Designing a nanobody against bacterial polyhydroxyalkanoic acid synthase

Our target is bacterial polyhydroxyalkanoic acid synthase: MSNKITVTVPHNLGVETARKRLAERIEALQREYVDKVAQSEVIWSGDVATVRVAALGQTATAQMTVLPELVRIEVQLPWLLAKLSGALQGFISHNANDVLRIGAKKS

The starting nanobody, numbered sequentially along its chain, is: QVQLQESGGGLVQAGGSLRLSCAASGYTLSLLDVGWYRQAPGKEREFVAAILDDGSTGYADSVKGRFTISRDNAKNTVYLQMNSLKPEDTAVYYCAALRYYGLGIISYWGQGTQVTVSS

Every structure and every change in binding here is a prediction, with no measurement behind it.

We begin with Gly58Pro and Leu103Trp. The binder's Gly58, in CDR2, grazes target Trp79, while its Leu103, in CDR3, rests on Ala87, Leu88 and Phe91 of a target helix. Predicted binding is much weaker, so the starting design remains the incumbent, our best so far. The model finds no reliable placement for this candidate. Proline may distort the backbone, or tryptophan may crowd the helix.

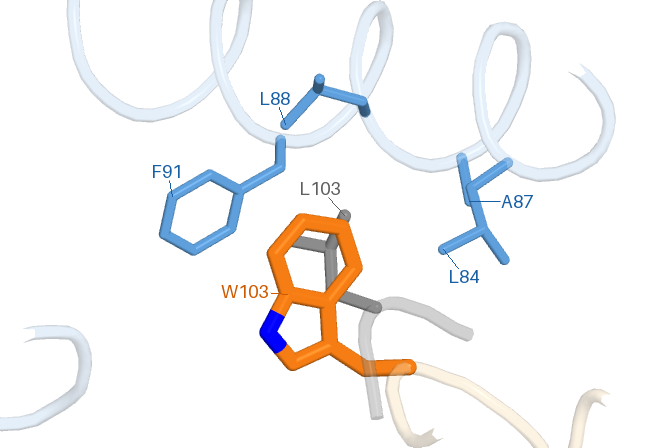
Leu103Trp is shown with the old side chain gray, the new one orange, and target Leu84, Ala87, Leu88 and Phe91 blue. Only one of the repeated predictions is pictured each time, with dashes for its possible hydrogen bonds; the text follows the consensus of the predictions, so the two can differ.

Next come Leu52Trp and Gly58Val, both in CDR2. Leu52 lies against target Trp79, the residue that Gly58 brushes. The modelled interaction gets far weaker. With no trustworthy pose to inspect, we can only suspect too much bulk around that tryptophan.

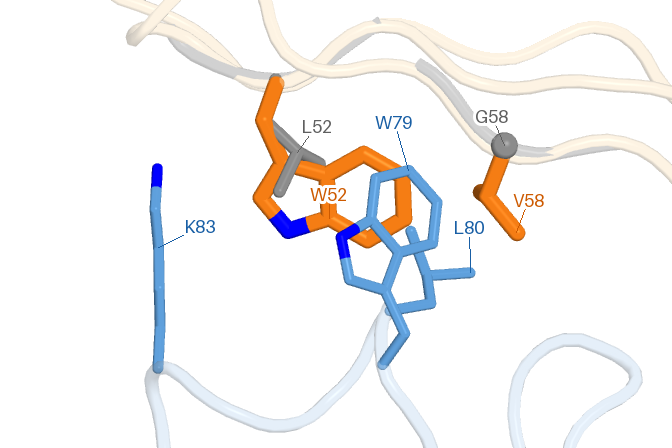
Leu52Trp and Gly58Val are overlaid on the earlier pose beside target Trp79, Leu80 and Lys83.

Now consider Leu52Tyr, Ser56Trp and Leu98Tyr. The binder's Leu52 and, more faintly, Ser56 touch target Trp79, and its Leu98, in CDR3, meets Leu56 in a target loop. This candidate is much less likely to bind, by the model. Its placement is uncertain, but every edit introduces a large ring, so crowding is again plausible.

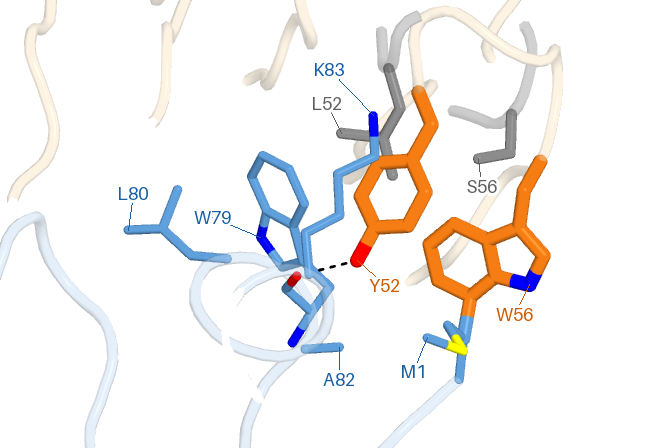
Leu52Tyr and Ser56Trp appear with target Trp79, Leu80, Ala82 and Lys83.

Another candidate pairs Leu32Tyr with Tyr100Phe. Leu32, in CDR1, has no lasting contact with the target, whereas Tyr100, in CDR3, leans on target Lys83 and Leu84. Predicted binding is essentially unchanged, and the incumbent stays. Tyr32 remains off the interface, while Phe100 keeps the old partners and adds target Leu56 and Leu81. Extra contacts evidently do not guarantee a gain.

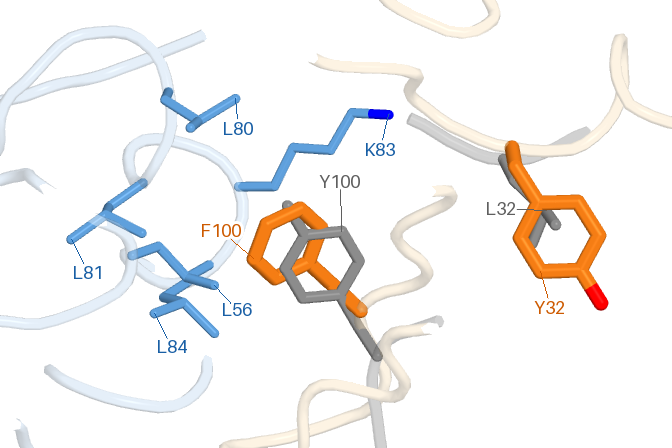
Tyr100Phe and Leu32Tyr are drawn with target Leu56, Leu80, Leu81, Lys83 and Leu84.

We turn to Asp53Tyr, Thr57Gln and Leu103Tyr. In CDR2, Asp53 forms a salt bridge with target Lys83 and Thr57 skims target Trp79. Leu103 covers target Ala87, Leu88 and Phe91. The modelled interface deteriorates sharply. No dependable pose emerges, though removing a charge pair and bringing a hydroxyl to a hydrophobic patch could each be costly.

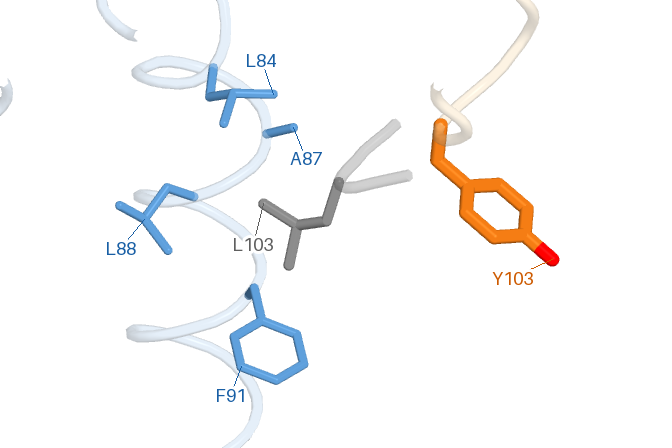
Leu103Tyr is superimposed on the earlier pose near target Leu84, Ala87, Leu88 and Phe91.

Take Leu32Tyr, Leu52Lys and Leu98Ile together. Leu32 has no steady partner, Leu52 sits on target Trp79, and Leu98 on target Leu56. Predicted binding is stronger, and all three edits pass into a new incumbent. Lys52 lies along target Trp79 and Leu80 and hydrogen bonds to the Trp79 backbone. Lysine probably suits this loop because its hydrocarbon stem can pack while its amine reaches a carbonyl, though the edits are not tested separately. Ile98 still meets target Leu56, now joined by binder Tyr100, and Tyr32 stays clear. The binder's Asp33 stops packing against target Lys83 but keeps their salt bridge.

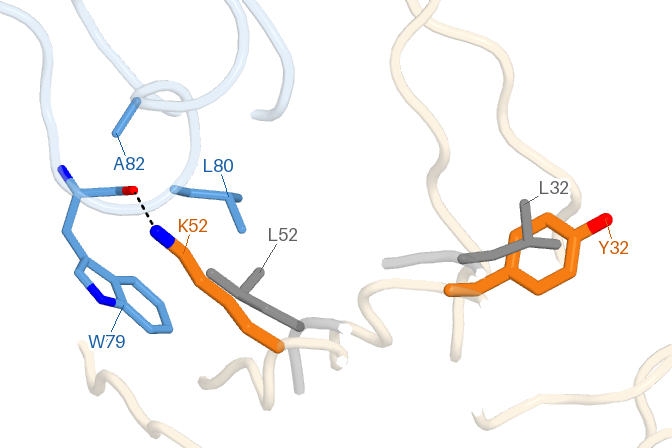
Leu52Lys and Leu32Tyr are seen with target Trp79, Leu80 and Ala82.

From here we try Ile98Leu and Ile105Val in CDR3. Both isoleucines touch target Leu56, and Ile105 also reaches target Leu84. The modelled interaction gets weaker. The replacements keep those partners, and Leu98 even adds target Leu80, but binder Tyr100 loses target Leu56. The smaller valine or the altered branching may loosen this hydrophobic cluster.

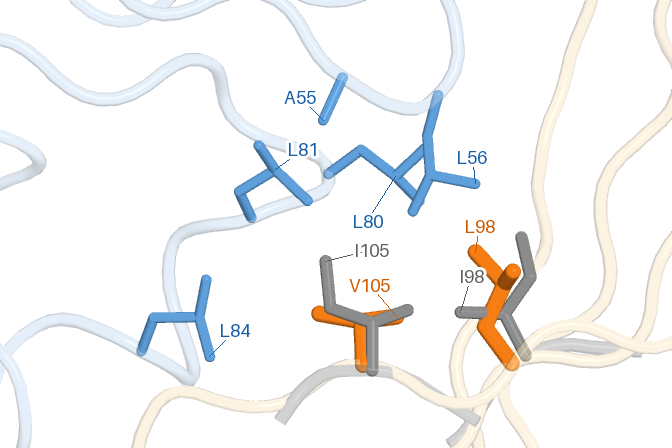
Ile105Val and Ile98Leu are shown among target Ala55, Leu56, Leu80, Leu81 and Leu84.

The next edits are Ser56Phe and Ile98Phe. The binder's Ser56 just reaches target Trp79, and its Ile98 presses on target Leu56. By the model, the candidate is less likely to bind. Neither ring finds a new partner. At target Leu80, binder Ala50 gains contact and Lys52 trades packing for a backbone hydrogen bond. These shifts do not clearly explain the loss.

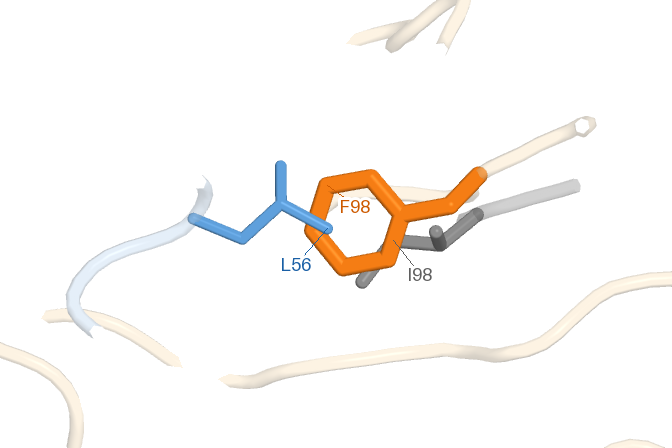
Ile98Phe is pictured beside target Leu56.

Now we combine Lys52Trp with Gly104Phe. Lys52 contacts target Trp79 and Leu80 and bonds to the Trp79 backbone, while Gly104, in CDR3, grazes target Leu84. Predicted binding is far weaker. The model cannot settle on a pose, and either losing the lysine's amine or adding bulky rings could be responsible.

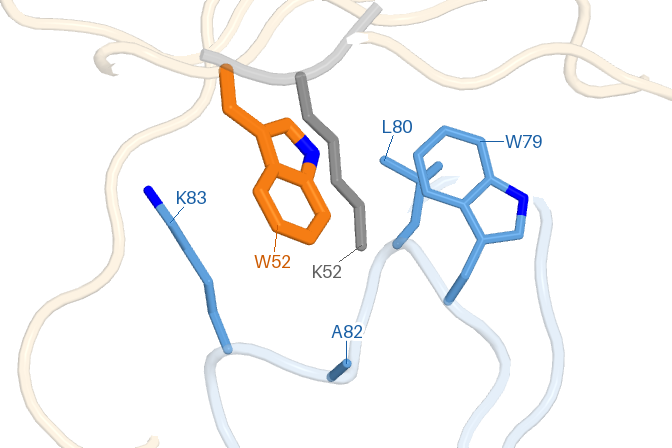
Lys52Trp appears alongside target Trp79, Leu80, Ala82 and Lys83.

Then come Thr28Pro and Tyr100Phe. Thr28, in CDR1, makes no consistent target contact. Tyr100 touches target Leu56, Lys83 and Leu84 and hydrogen bonds to the backbone of target Leu80. The modelled interface improves, and both edits are carried forward. Phe100 gives up that bond but adds target Leu81, while Lys52 slips off target Leu80. A purely hydrophobic ring may suit these leucines, and Pro28, also without a partner, may stiffen its loop. Tyr100Phe brought no gain in an earlier pairing, so the proline or the changed surroundings may matter.

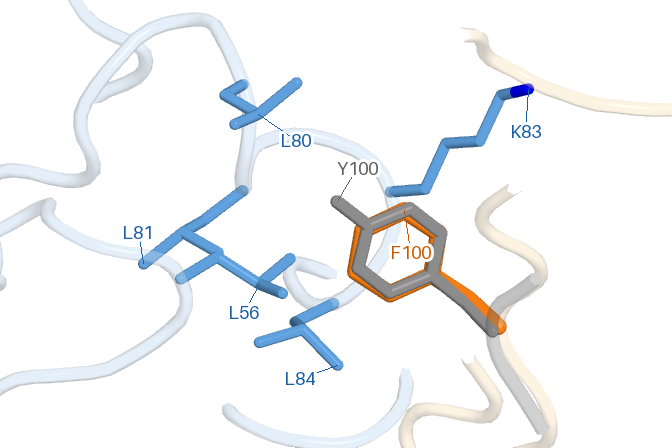
Tyr100Phe is drawn amid target Leu56, Leu80, Leu81, Lys83 and Leu84.

Our next candidate carries Leu29Ile, Leu31Ile and Lys52Ser. Neither CDR1 leucine steadily engages the target, while Lys52 has its packing and backbone bond with target Trp79. The modelled interaction gets weaker. Ser52 still touches Trp79 but bonds to target Lys83 instead, and binder Phe100 loses target Leu81. Serine is probably too short to replace lysine, although the isoleucines, still off the interface, could act indirectly.

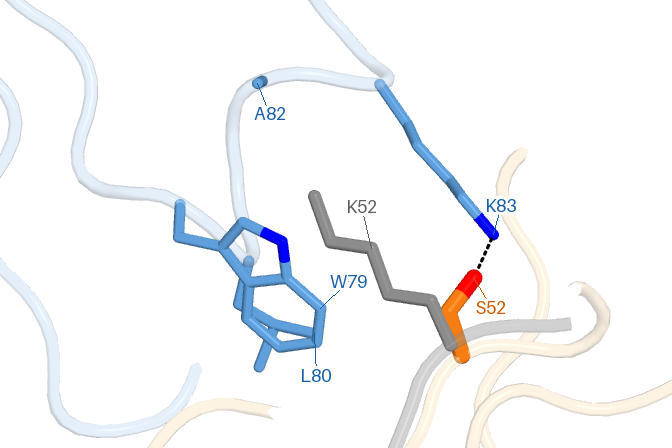
Lys52Ser is shown near target Trp79, Leu80, Ala82 and Lys83.

Consider Asp33Gly, Ser56Thr and Phe100Leu. Asp33, in CDR1, pairs its charge with target Lys83, Ser56 brushes target Trp79, and Phe100 nestles among target Leu56, Leu81, Lys83 and Leu84. The model makes this candidate far less likely to bind. It yields no credible pose, perhaps because a salt bridge and a central ring disappear together.

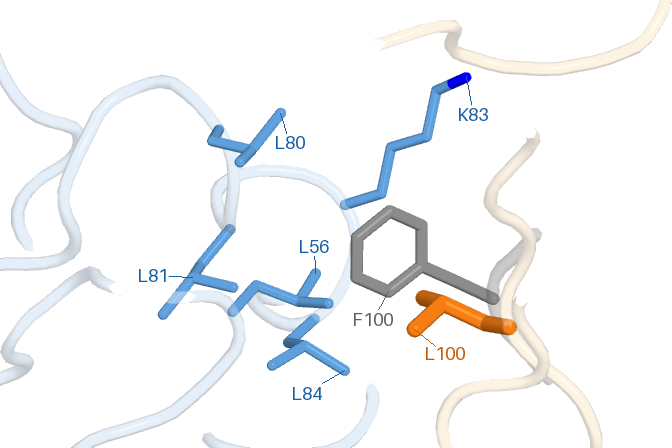
Phe100Leu is laid over the earlier pose with target Leu56, Leu80, Leu81, Lys83 and Leu84.

Within CDR3, we now make Gly104Arg and Ser107Thr. Gly104 lightly touches target Leu84, and Ser107 has no regular partner. Predicted binding is stronger, and this candidate becomes the incumbent. Yet Arg104 makes no stable target contact, and Thr107 only grazes target Leu56. The contacts do not account for the gain, which might instead reflect the loop's shape.

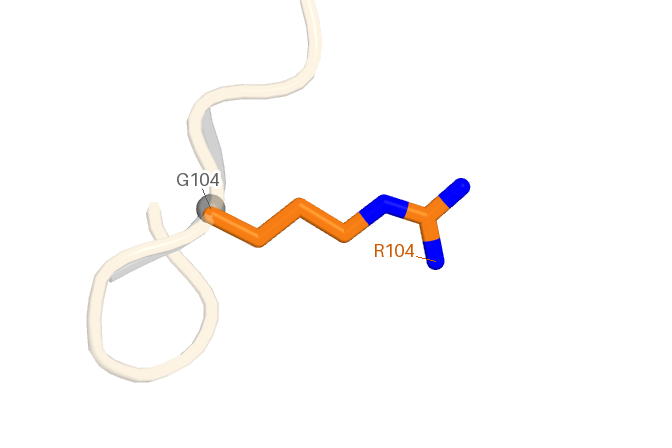
Gly104Arg is shown with no target residue close enough to draw.

Next are Lys52Phe, Phe100Tyr and Thr107Ser. Lys52 rests on target Trp79 and bonds to its backbone, Phe100 meets target Leu56, Leu81, Lys83 and Leu84, and Thr107 skims target Leu56. The modelled interface deteriorates greatly. Phe52 spreads over target Trp79, Leu80 and Lys83 without the hydrogen bond. Tyr100 exchanges target Leu81 for a bond to the target's Leu80 backbone, and Ser107 loses contact. Undoing parts of several earlier gains may add up.

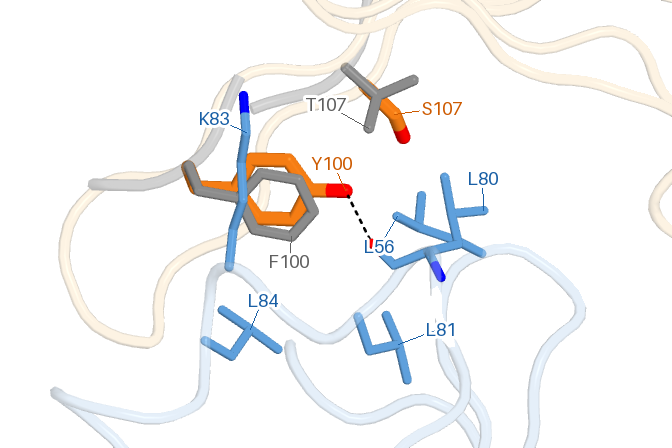
Phe100Tyr and Thr107Ser appear with target Leu56, Leu80, Leu81, Lys83 and Leu84.

We move to Asp33Gln, Thr57Leu and Gly58Trp. Asp33 has its salt bridge to target Lys83, while Thr57 and Gly58 scarcely reach target Trp79. The modelled interaction gets much weaker. Gln33 bonds to the backbone of target Leu80, Trp58 settles against target Trp79, and Leu57 stays marginal. The new contacts may fail to repay the lost charge pair, or position 58 may need glycine.

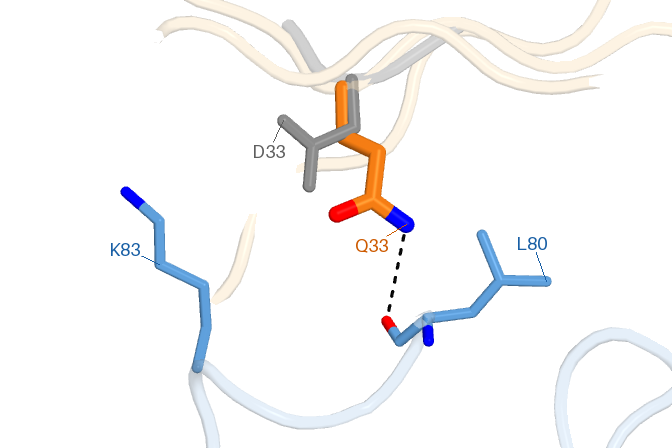
Asp33Gln is pictured with target Leu80 and Lys83.

Another candidate joins Gly58Ser to Phe100Trp. Gly58 has only glancing contact with target Trp79, and Phe100 lies among target Leu56, Leu81, Lys83 and Leu84. Predicted binding is much weaker. Ser58 now presses on Trp79, and Trp100 adds target Leu80 to the old partners, so the contacts offer no explanation. Strain from the larger ring or from replacing glycine is possible.

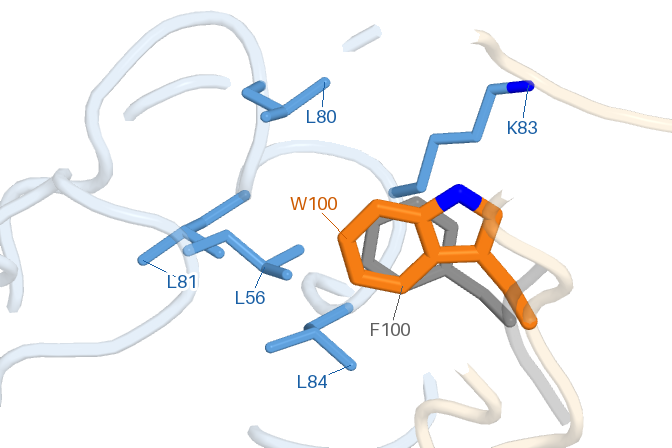
Phe100Trp is seen among target Leu56, Leu80, Leu81, Lys83 and Leu84.

The best design overall is therefore the incumbent carrying Thr28Pro, Leu32Tyr, Leu52Lys, Leu98Ile, Tyr100Phe, Gly104Arg and Ser107Thr. Its predicted binding is far stronger than the starting design's, and its interface is modelled with confidence.

Its sequence is: QVQLQESGGGLVQAGGSLRLSCAASGYPLSLYDVGWYRQAPGKEREFVAAIKDDGSTGYADSVKGRFTISRDNAKNTVYLQMNSLKPEDTAVYYCAAIRFYGLRIITYWGQGTQVTVSS

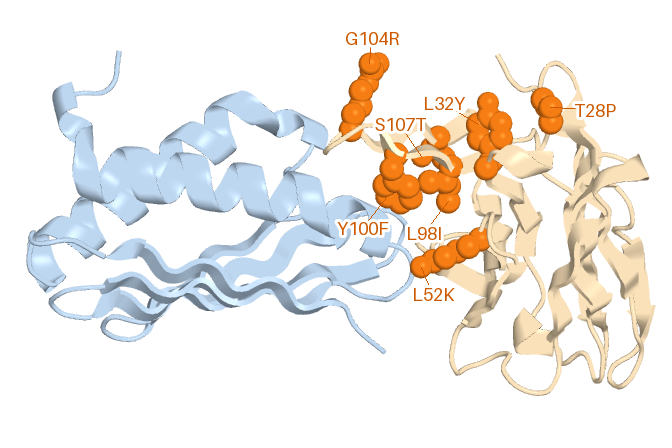
The whole final complex has the target pale blue, the binder pale orange, and side chains that differ from the start as orange spheres.

So what does this target want? The predictions favor hydrophobic side chains fitted closely to its loops and helix. The binder's Ile98, Phe100 and Ile105 gather around target Leu56, with the latter two reaching target Leu84, and its Leu103 covers target Ala87, Leu88 and Phe91. From the framework, Tyr37 lies against target Leu56 and bonds to its backbone, while Phe47 meets target Leu80. At target Trp79, the favored arrangement is a small Ala50 and a Lys52 that both packs and hydrogen bonds. Acidic residues at binder positions 33 and 53 pair with target Lys83.

The predictions disfavor candidates that lose either aspartate, replace Gly58, put aromatic rings at binder positions 52, 56, 98 or 103, or swap Phe100 for leucine or tryptophan. Those edits always come with others, so each warning is an inference. Overall, the model favors fit and paired charges over added bulk.